Nanobody variants against a DUF22 domain-containing protein

The site on this DUF22 domain-containing protein from Methanococcales posed a problem of mixed chemistry. Its strands displayed aliphatic side chains among serines, a tyrosine and an arginine, while a neighbouring loop ran from two glutamates into prolines and a methionine. A nanobody had to cover the greasy parts without stranding the polar groups between them.

Target sequence: MFKIVGRIKEIEEELKENKYPGKIKLEVLGKKECIIADEDAEFKAGEVKAIKIKKIELLPYTISIISAYAKHSIGTTLSIGEETPMPYGSKRIGEYAIFAAVKDGIVKKGDVIGNLLLLHGKE

Starting nanobody: QLQLVESGGGLVQAGGSLRLSCTASGSTQDMGWFRQGPGKEREFVAVIHVFKGSTKYVDSVKGRFTISRDNAKNTLYLQMNSLKSEDTAVYYCAAKSLLNGNLYYWGKGTRVTVSS

The two are predicted to dock like this:
Amino acid sequence: MFKIVGRIKEIEEELKENKYPGKIKLEVLGKKECIIADEDAEFKAGEVKAIKIKKIELLPYTISIISAYAKHSIGTTLSIGEETPMPYGSKRIGEYAIFAAVKDGIVKKGDVIGNLLLLHGKE
Amino acid sequence: QLQLVESGGGLVQAGGSLRLSCTASGSTQDMGWFRQGPGKEREFVAVIHVFKGSTKYVDSVKGRFTISRDNAKNTLYLQMNSLKSEDTAVYYCAAKSLLNGNLYYWGKGTRVTVSS
């Protein structure tokens, strides 16, 4: 289950209370970042493990979402992580990705292994 | 909603030991401890990185504190040895849910007071 604090909560409440005919106009302001492998890593089909990535800065009050449309040839990134946990109101540094392989193969340094949508929230 | 409940805090003499526990209501990935001392900002203490298979500590507690996890009980521990007055703080458990790794969930904290 995925929950975003702030403005998204307000949108969820509006969608719950309204009958939508299947066409929804949603305007979201965000930033796209590529998730780029910073090491070579070999994967077996079905394997899930961490891989080092080029650092991604998350400004205070930033929510990160993995884009569903950005995949690697052998798999996809499930999430990113930071070496030192920090609260939502602090700057965080994305330093690794949790990658799930669907095929045997190699992720090479420099490969795009996903895209991250960064949504700027409020206190 | 991932809920975290800390326990094991209390009053202890300098040089003593305490073991903190944190039980999670659901499946988690990374789990860790933060603390907030009097008049100070909340600071990182220790973390277990599940998918990296590693642990990390703030320098001031290395060699004295040990983080560990009992997966069967879904419980995180912090063994605190050789306690110093500087370790006096409210200790917070933090965890990312297994399925939603975007944000840390936080416990209410448990107070540790180290007397000289």
């Amino acid at each position: 289950m995925f929950k975003i604090v702030g403005r998204i909560k307000e949108i969820e409440e509006e969608l719950k209370e309204n009958k939508y005919p299947g066409k929804i106009k949603l305007e979201v302001l965000g930033k796209k970042e590529c998730i780029i492998a910073d090491e070579d890593a070999e994967f077996k089909a079905g394997e899930v493990k961490a891989i080092k990535i080029k650092k991604i800065e998350l400004l205070p009050y930033t929510i990160s979402i993995i884009s569903a449309y950005a995949k690697h040839s052998i798999g996809t990134t499930l999430s990113i992580g930071e070496e030192t946990p920090m609260p939502y109101g602090s700057k965080r540094i994305g330093e690794y990705a949790i990658f799930a392989a669907v095929k045997d193969g190699i992720v090479k340094k420099g490969d795009v292994i996903g895209n991250l949508l960064l949504l700027h929230g409020k206190e | 909603q991932l809920q975290l409940v800390e326990s094991g805090g209390g009053l202890v003499q300098a040089g003593g030991s305490l073991r903190l526990s944190c039980t999670a209501s659901g499946s988690t990935q990374d789990m860790g401890w933060f603390r907030q001392g009097p008049g100070k900002e909340r600071e990182f203490v220790a973390v277990i990185h599940v998918f990296k298979g590693s642990t990390k500590y703030v320098d001031s507690v290395k060699g004295r504190f040990t983080i560990s996890r009992d997966n069967a009980k879904n419980t995180l521990y912090l063994q605190m040895n050789s306690l110093k007055s500087e370790d006096t703080a409210v200790y917070y458990c933090a965890a990312k849910s297994l399925l939603n790794g975007n944000l840390y969930y936080w416990g209410k904290g448990t107070r540790v007071t180290v007397s000289s």

All structures and binding effects described here were inferred by computation, and none was measured. Numbering is sequential along each chain rather than by an antibody scheme. Each variant was made from and compared with the current lead, the best design up to that point.

1. The first variant combined p.Lys52His + p.Asn102Gln. In the nanobody's CDR2, Lys52 lay against target Ala50 and Tyr96 and formed a salt bridge with Glu83; in CDR3, Asn102 hydrogen-bonded to the backbone of target Ser64. The pair was predicted to be damaging and was dropped. No reliable bound arrangement emerged, so either the lost charge or the longer amide could have been responsible.

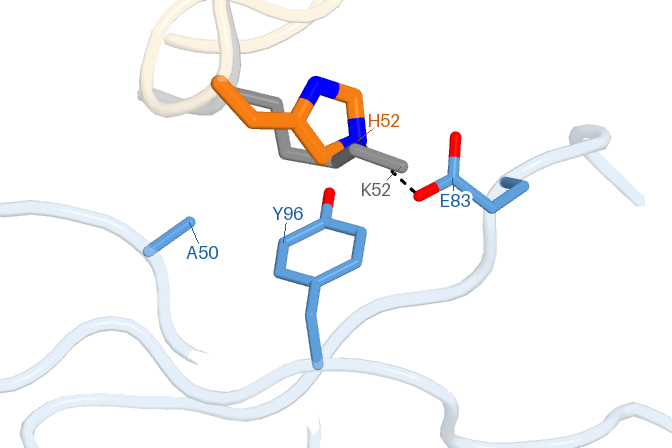
The p.Lys52His swap, with the old side chain in gray, the new one in orange, and target Ala50, Glu83 and Tyr96 in blue. Here and below, any dashes link polar atoms that lie close in one sampled model; the text goes by what most predictions agree on, which may be fewer bonds.

2. Both swaps in p.His49Asn + p.Lys52Leu fell in CDR2. His49 rested on target Glu83 and hydrogen-bonded to its backbone and to Tyr96, two residues that Lys52 also touched. This variant was expected to be a weaker binder and was set aside. It could not be placed confidently on the target, and the two swaps could not yet be judged separately.

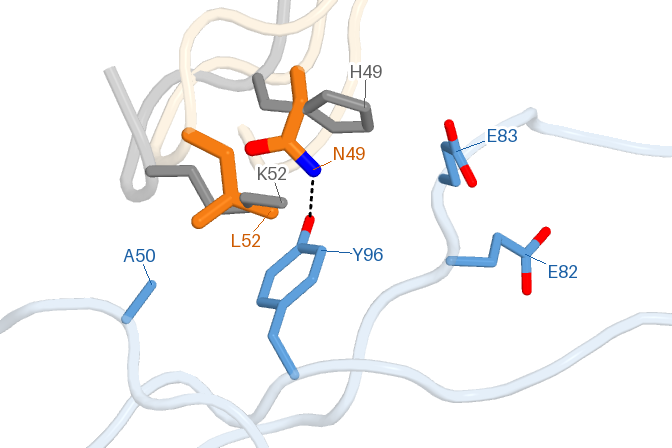
The p.His49Asn + p.Lys52Leu swaps with target Ala50, Glu82, Glu83 and Tyr96.

3. Two arginines came in with p.Lys56Arg + p.Tyr104Arg. Lys56, just beyond CDR2, touched target Glu83 and hydrogen-bonded to Thr84, while Tyr104 in CDR3 sat on target Pro85. The swaps were predicted to be tolerated, leaving the current lead in place. Arg56 kept the same partners. Arg104 paired with target Glu82 and bonded to the Met86 backbone, but approached the positive Arg92, and nanobody Lys96 lost its own bridge to Glu82. Gains and losses probably cancelled.

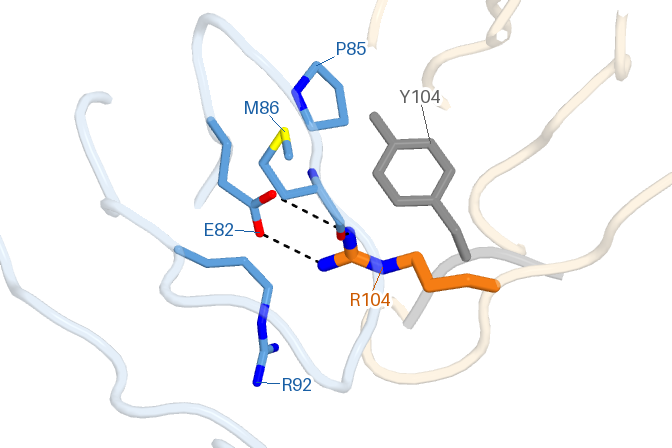
The p.Tyr104Arg swap with target Glu82, Pro85, Met86 and Arg92.

4. On its own, p.His49Asn removed the imidazole that linked target Glu83 and Tyr96. The variant was predicted to bind worse and was not kept. There was no dependable model of its contacts, but the shorter amide plausibly could not reproduce the ring's combination of packing and hydrogen bonding. This swap alone could have accounted for variant 2.

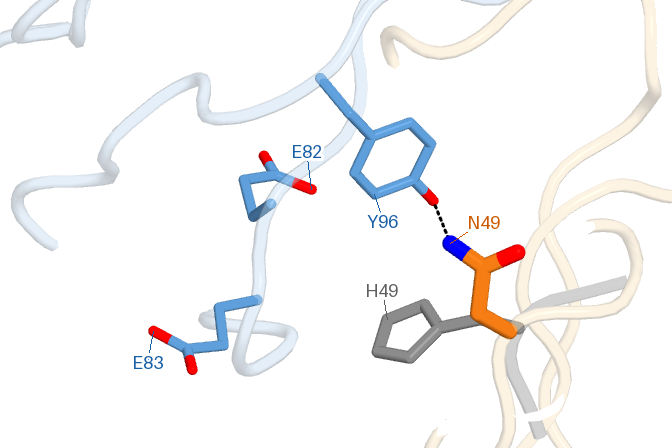
The p.His49Asn swap with target Glu82, Glu83 and Tyr96.

5. In p.Gln29Phe + p.Lys52Leu, two polar residues became hydrophobic. Gln29 in CDR1 only grazed target Ser79 and Ile98, whereas Lys52 engaged Ala50, Tyr96 and Glu83. The pair was predicted to be advantageous and became the current lead. Leu52 still covered target Ala50 and Tyr96, so the salt bridge appeared dispensable. However, Phe29 found no consistent partner and nanobody Asn102 lost its bond to the Ser64 backbone, so the contacts did not explain the gain.

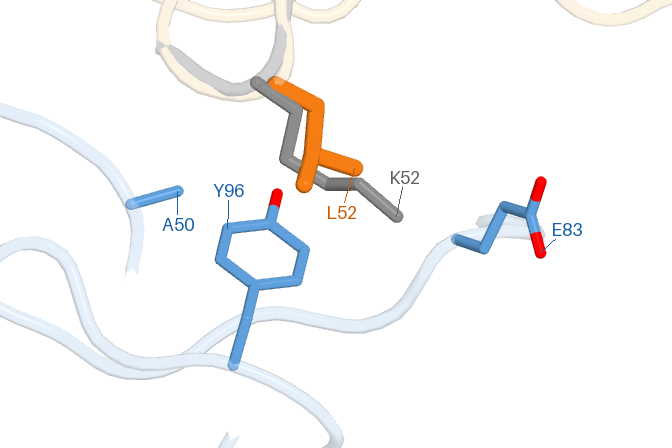
The p.Lys52Leu swap with target Ala50, Glu83 and Tyr96.

6. The CDR3 swap p.Gly101His added a side chain where glycine had just brushed target Ser64 and Ser79. Predicted binding was about the same, and glycine stayed. The histidine also skimmed those serines, apparently without settling against them. Elsewhere, nanobody Phe34 picked up target Met86 and Pro87, while Leu52 slipped off target Ala50.

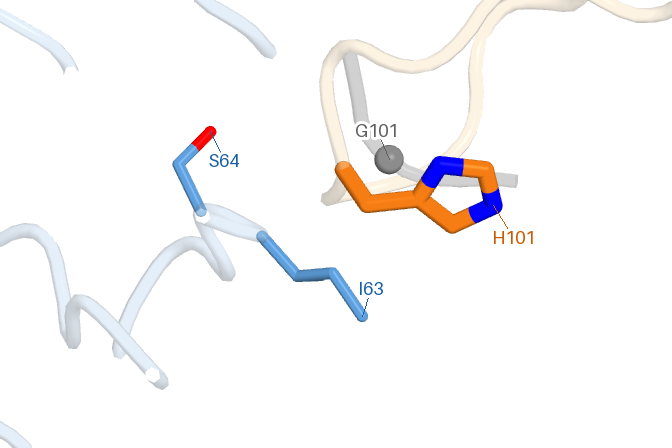
The p.Gly101His swap with target Ile63 and Ser64.

7. With p.Tyr104Met, a flexible thioether replaced the CDR3 ring that lay on target Pro85. This variant was expected to be a stronger binder and took over as the current lead. Met104 stretched along target Pro85, Met86 and Pro87, and nanobody Asp30 now met Pro85, although framework Phe34 and Phe44 lost touch with it. A pliable nonpolar chain probably followed this uneven loop better than a flat ring did.

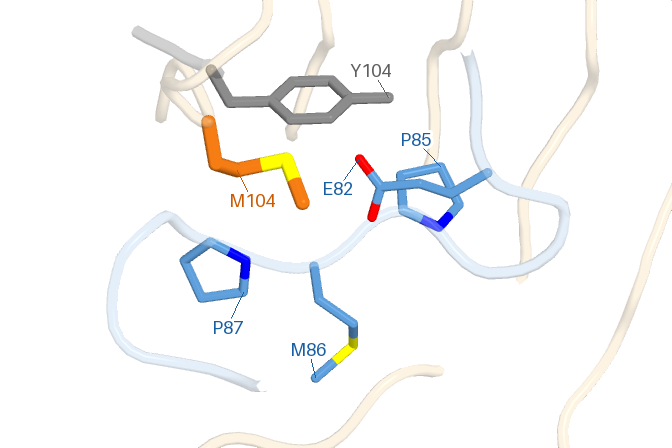
The p.Tyr104Met swap with target Glu82, Pro85, Met86 and Pro87.

8. Next, p.Asp30Trp changed the CDR1 aspartate that touched target Pro85 and hydrogen-bonded to Tyr96. It was predicted to be severely damaging and was discarded. No convincing complex was obtained. An indole could not have replaced the carboxylate as a hydrogen-bond acceptor, and it may also have been too large for the space between loop and strand.

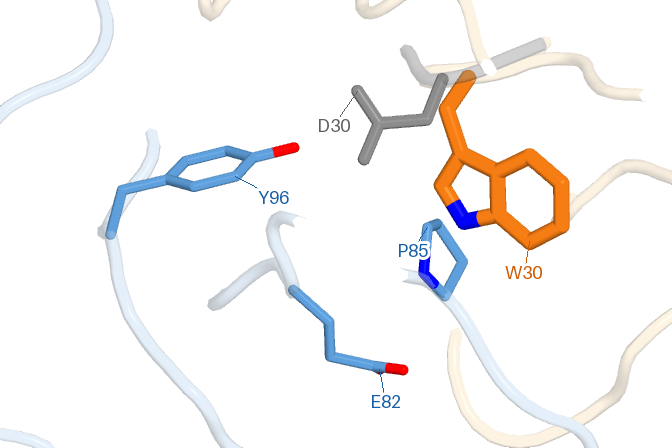
The p.Asp30Trp swap with target Glu82, Pro85 and Tyr96.

9. The swap p.Phe29His altered the neighbouring CDR1 residue, which in the current lead had come to rest on target Ile98. It was predicted to be tolerated but was not adopted. His29 kept that contact, suggesting that a smaller, more polar ring served about as well. Nanobody His49 lost a bond to the target Glu82 backbone and Leu98 left target Leu78, at no evident net cost.

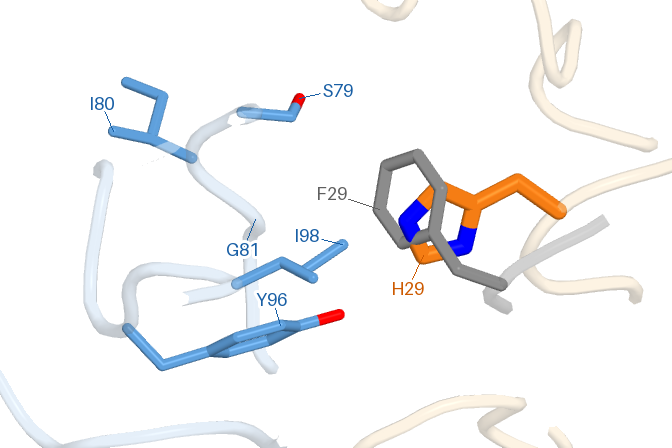
The p.Phe29His swap with target Ser79, Ile80, Gly81, Tyr96 and Ile98.

10. In CDR3, p.Gly101Ser + p.Met104Tyr replaced a glycine that scarcely reached target Arg92 and the methionine spanning Pro85 to Pro87. The combination was expected to hurt greatly and was rejected. The nanobody shifted on the target, Tyr104 held only Pro85, and Ser101 made glancing contact with Ser79. Undoing variant 7 probably contributed, but the size of the loss suggested that serine also mattered, perhaps by restricting the loop's backbone.

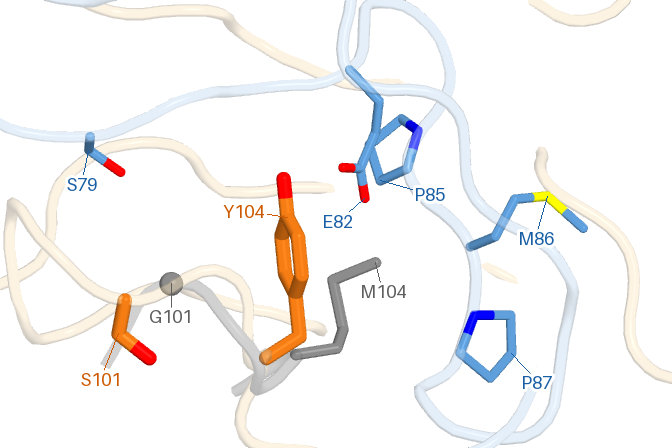
The p.Gly101Ser + p.Met104Tyr swaps with target Ser79, Glu82, Pro85, Met86 and Pro87.

11. The pair p.Phe51Leu + p.Leu52Gly changed the tip of CDR2, where Phe51 covered target Val48 and Ile98 and Leu52 covered Ala50 and Tyr96. The variant was predicted to bind far worse and went no further. Its position on the target was uncertain. Smaller residues likely left the hydrophobic strand surface uncovered, and glycine may have loosened the loop, but neither swap was tested alone.

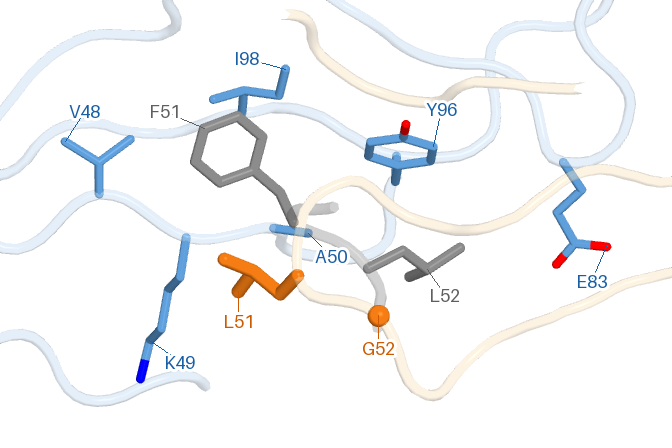
The p.Phe51Leu + p.Leu52Gly swaps laid onto the earlier design's pose, with target Val48, Ala50, Glu83, Tyr96 and Ile98.

12. The swap p.His49Asn returned in the newer background, where His49 leaned on target Glu83 and bonded to the backbones of Glu82 and Glu83. It was again expected to hurt, and histidine stayed. Asn49 bonded to the Glu82 backbone and Tyr96 but let go of Glu83, while nanobody Phe29, Phe51 and Leu52 lost target Ile98, Val48 and Ala50, respectively. Histidine thus seemed to help seat its hydrophobic neighbours.

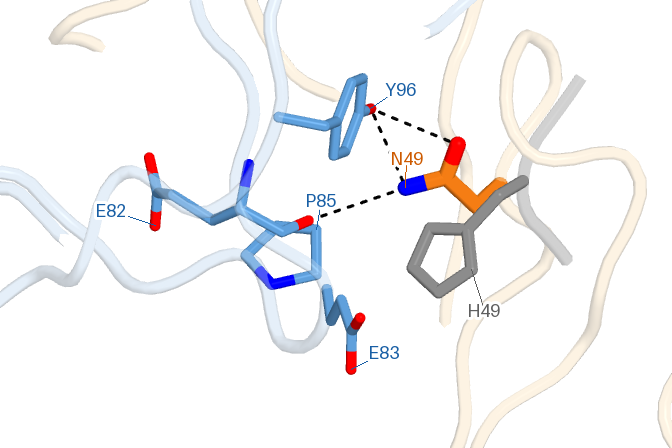
The p.His49Asn swap with target Glu82, Glu83, Pro85 and Tyr96.

13. In p.Asp30Gln + p.Lys56Tyr, two charged residues became neutral. Asp30 had touched target Pro85 and bonded to Tyr96, and Lys56 had bonded to Thr84. The result was expected to be a much weaker binder and was dropped. Without a trustworthy pose the cause remained open: glutamine may have been too long for the aspartate's place, or tyrosine ill suited to the acidic loop.

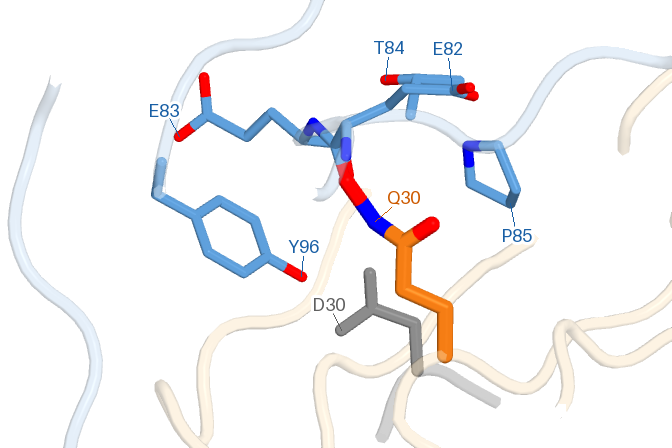
The p.Asp30Gln swap with target Glu82, Glu83, Thr84, Pro85 and Tyr96.

14. The variant p.Leu52Pro + p.Lys56Tyr exchanged the leucine on target Ala50 and Tyr96 and the lysine bonded to Thr84. It was predicted to be highly damaging, so the current lead stood. Again no binding mode could be assigned with confidence. Proline might have distorted the CDR2 turn; Tyr56, shared with the previous variant, was also suspect but was never isolated.

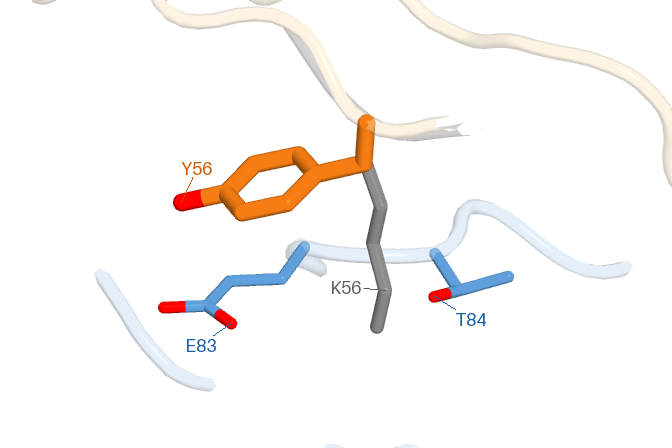
The p.Lys56Tyr swap laid onto the earlier design's pose, with target Glu83 and Thr84.

15. All three CDRs changed in p.Phe29Met + p.Leu52Lys + p.Gly101His. Phe29 had touched target Ile98, Leu52 had covered Ala50 and Tyr96, and Gly101 had lain at the fringe of Arg92. The variant was predicted to bind better and became the current lead. Met29 spread across target Ser79, Tyr96 and Ile98, and Lys52 restored the Glu83 salt bridge while keeping leucine's packing. His101 hydrogen-bonded to target Ser64 and Ser79 and nestled against Ile66 and Ile80, a mixed patch well matched to a polar ring. No swap could take sole credit, and the contrast with variant 6 suggested that this histidine's fit depended on the rest of the nanobody.

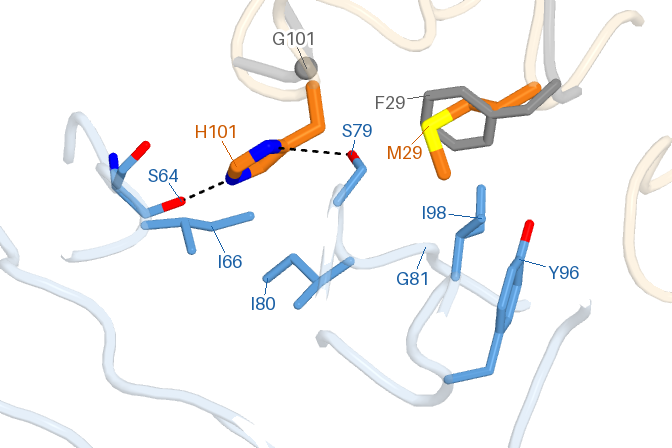
The p.Phe29Met + p.Gly101His swaps with target Ser64, Ile66, Ser79, Ile80, Tyr96 and Ile98.

16. Two tyrosines entered with p.Asp30Tyr + p.His49Tyr. Asp30 had met target Pro85 and bonded to Tyr96, while His49 had bonded to the Glu82 and Glu83 backbones and lain against Glu83 and Tyr96. The variant was predicted to bind much worse and was not kept. Both rings preserved the local packing, but the bonds to Tyr96 and the Glu82 backbone disappeared, and nanobody Phe34 and Val47 lost target Met86 and Pro85. The added bulk probably pushed the framework off the loop.

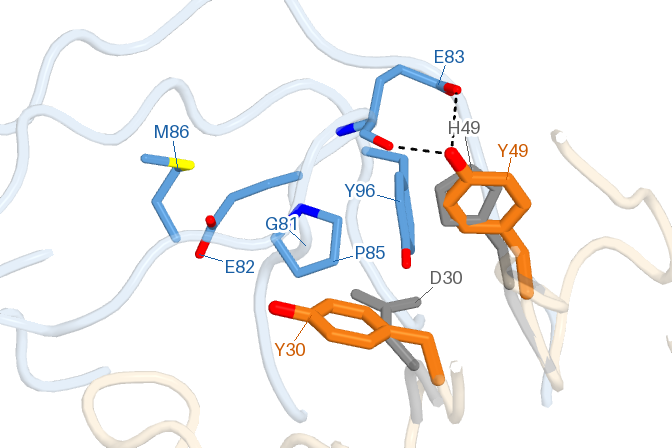
The p.Asp30Tyr + p.His49Tyr swaps with target Glu82, Glu83, Pro85, Met86 and Tyr96.

17. In CDR3, p.Asn102Phe replaced an amide that contacted target Ile63 and Ser64 and hydrogen-bonded to the Ser64 backbone and Arg92. The swap was expected to make little difference, and asparagine remained. Phe102 lay against target Ile63 and Tyr88 and bonded to Arg92 through its own backbone. New packing, including nanobody Leu103 on Tyr88, seemingly offset the lost bond to Ser64.

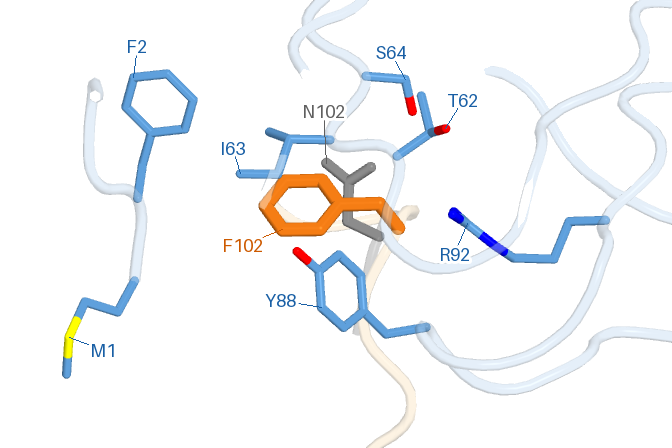
The p.Asn102Phe swap with target Thr62, Ile63, Ser64, Tyr88 and Arg92.

18. The swap p.Lys56Asn shortened the side chain that ran along target Glu83 and bonded to Thr84. It was predicted to be tolerated, without displacing the current lead. Asn56 kept the Thr84 bond and added one to the Glu83 backbone, suggesting that hydrogen bonding mattered more here than positive charge.

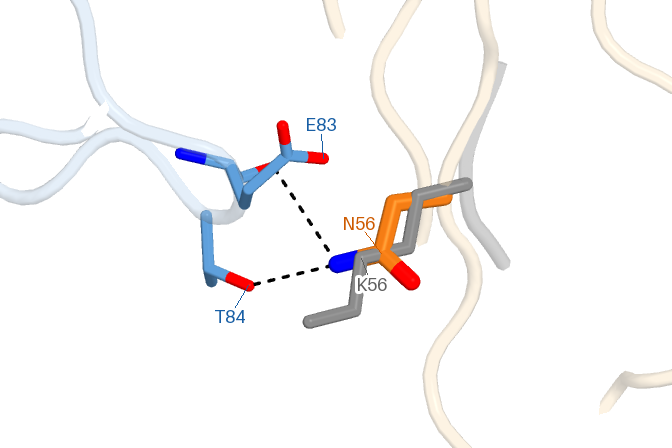
The p.Lys56Asn swap with target Glu83 and Thr84.

The best design overall was variant 15, which differed from the start by p.Gln29Met + p.Gly101His + p.Tyr104Met, position 52 having returned to lysine. It was predicted to bind far better than the starting nanobody, although confidence in its modelled interface was only moderate.

Final nanobody: QLQLVESGGGLVQAGGSLRLSCTASGSTMDMGWFRQGPGKEREFVAVIHVFKGSTKYVDSVKGRFTISRDNAKNTLYLQMNSLKSEDTAVYYCAAKSLLNHNLMYWGKGTRVTVSS

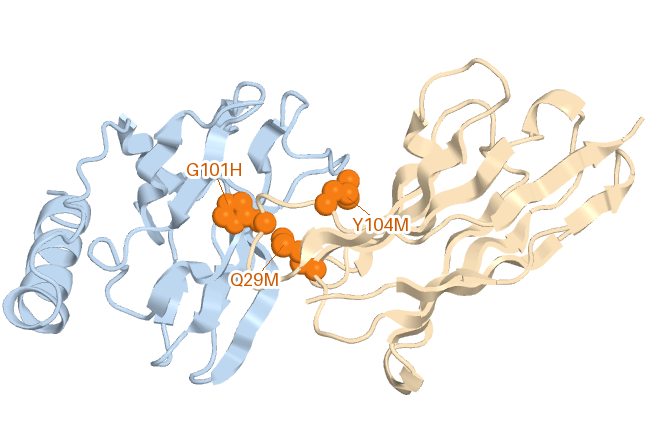
The whole final complex, with the target in pale blue, the nanobody in pale orange and the side chains that differ from the start as orange spheres.

Taken together, the predictions favored a compact polar centre flanked by nonpolar packing. At the centre, nanobody Asp30 bonded to target Tyr96 and His49 held the backbone of the acidic loop, and every variant that replaced either fared worse. Around them, the models favored flexible Met104 along target Pro85 to Pro87, aromatic Phe51 over Val48 and Ile98, and an aliphatic stretch at position 52, from lysine or leucine, over Ala50 and Tyr96. Nanobody Met29 and His101 on the strands were favored in combination with Lys52. Position 56 accepted lysine, arginine or asparagine as a partner for target Thr84, and position 102 accepted asparagine or phenylalanine. The predictions argued against bulky aromatics in the polar centre, asparagine at 49 and trimming the CDR2 tip, and, less certainly because the swaps came in pairs, against proline at 52, tyrosine at 56 and serine at 101.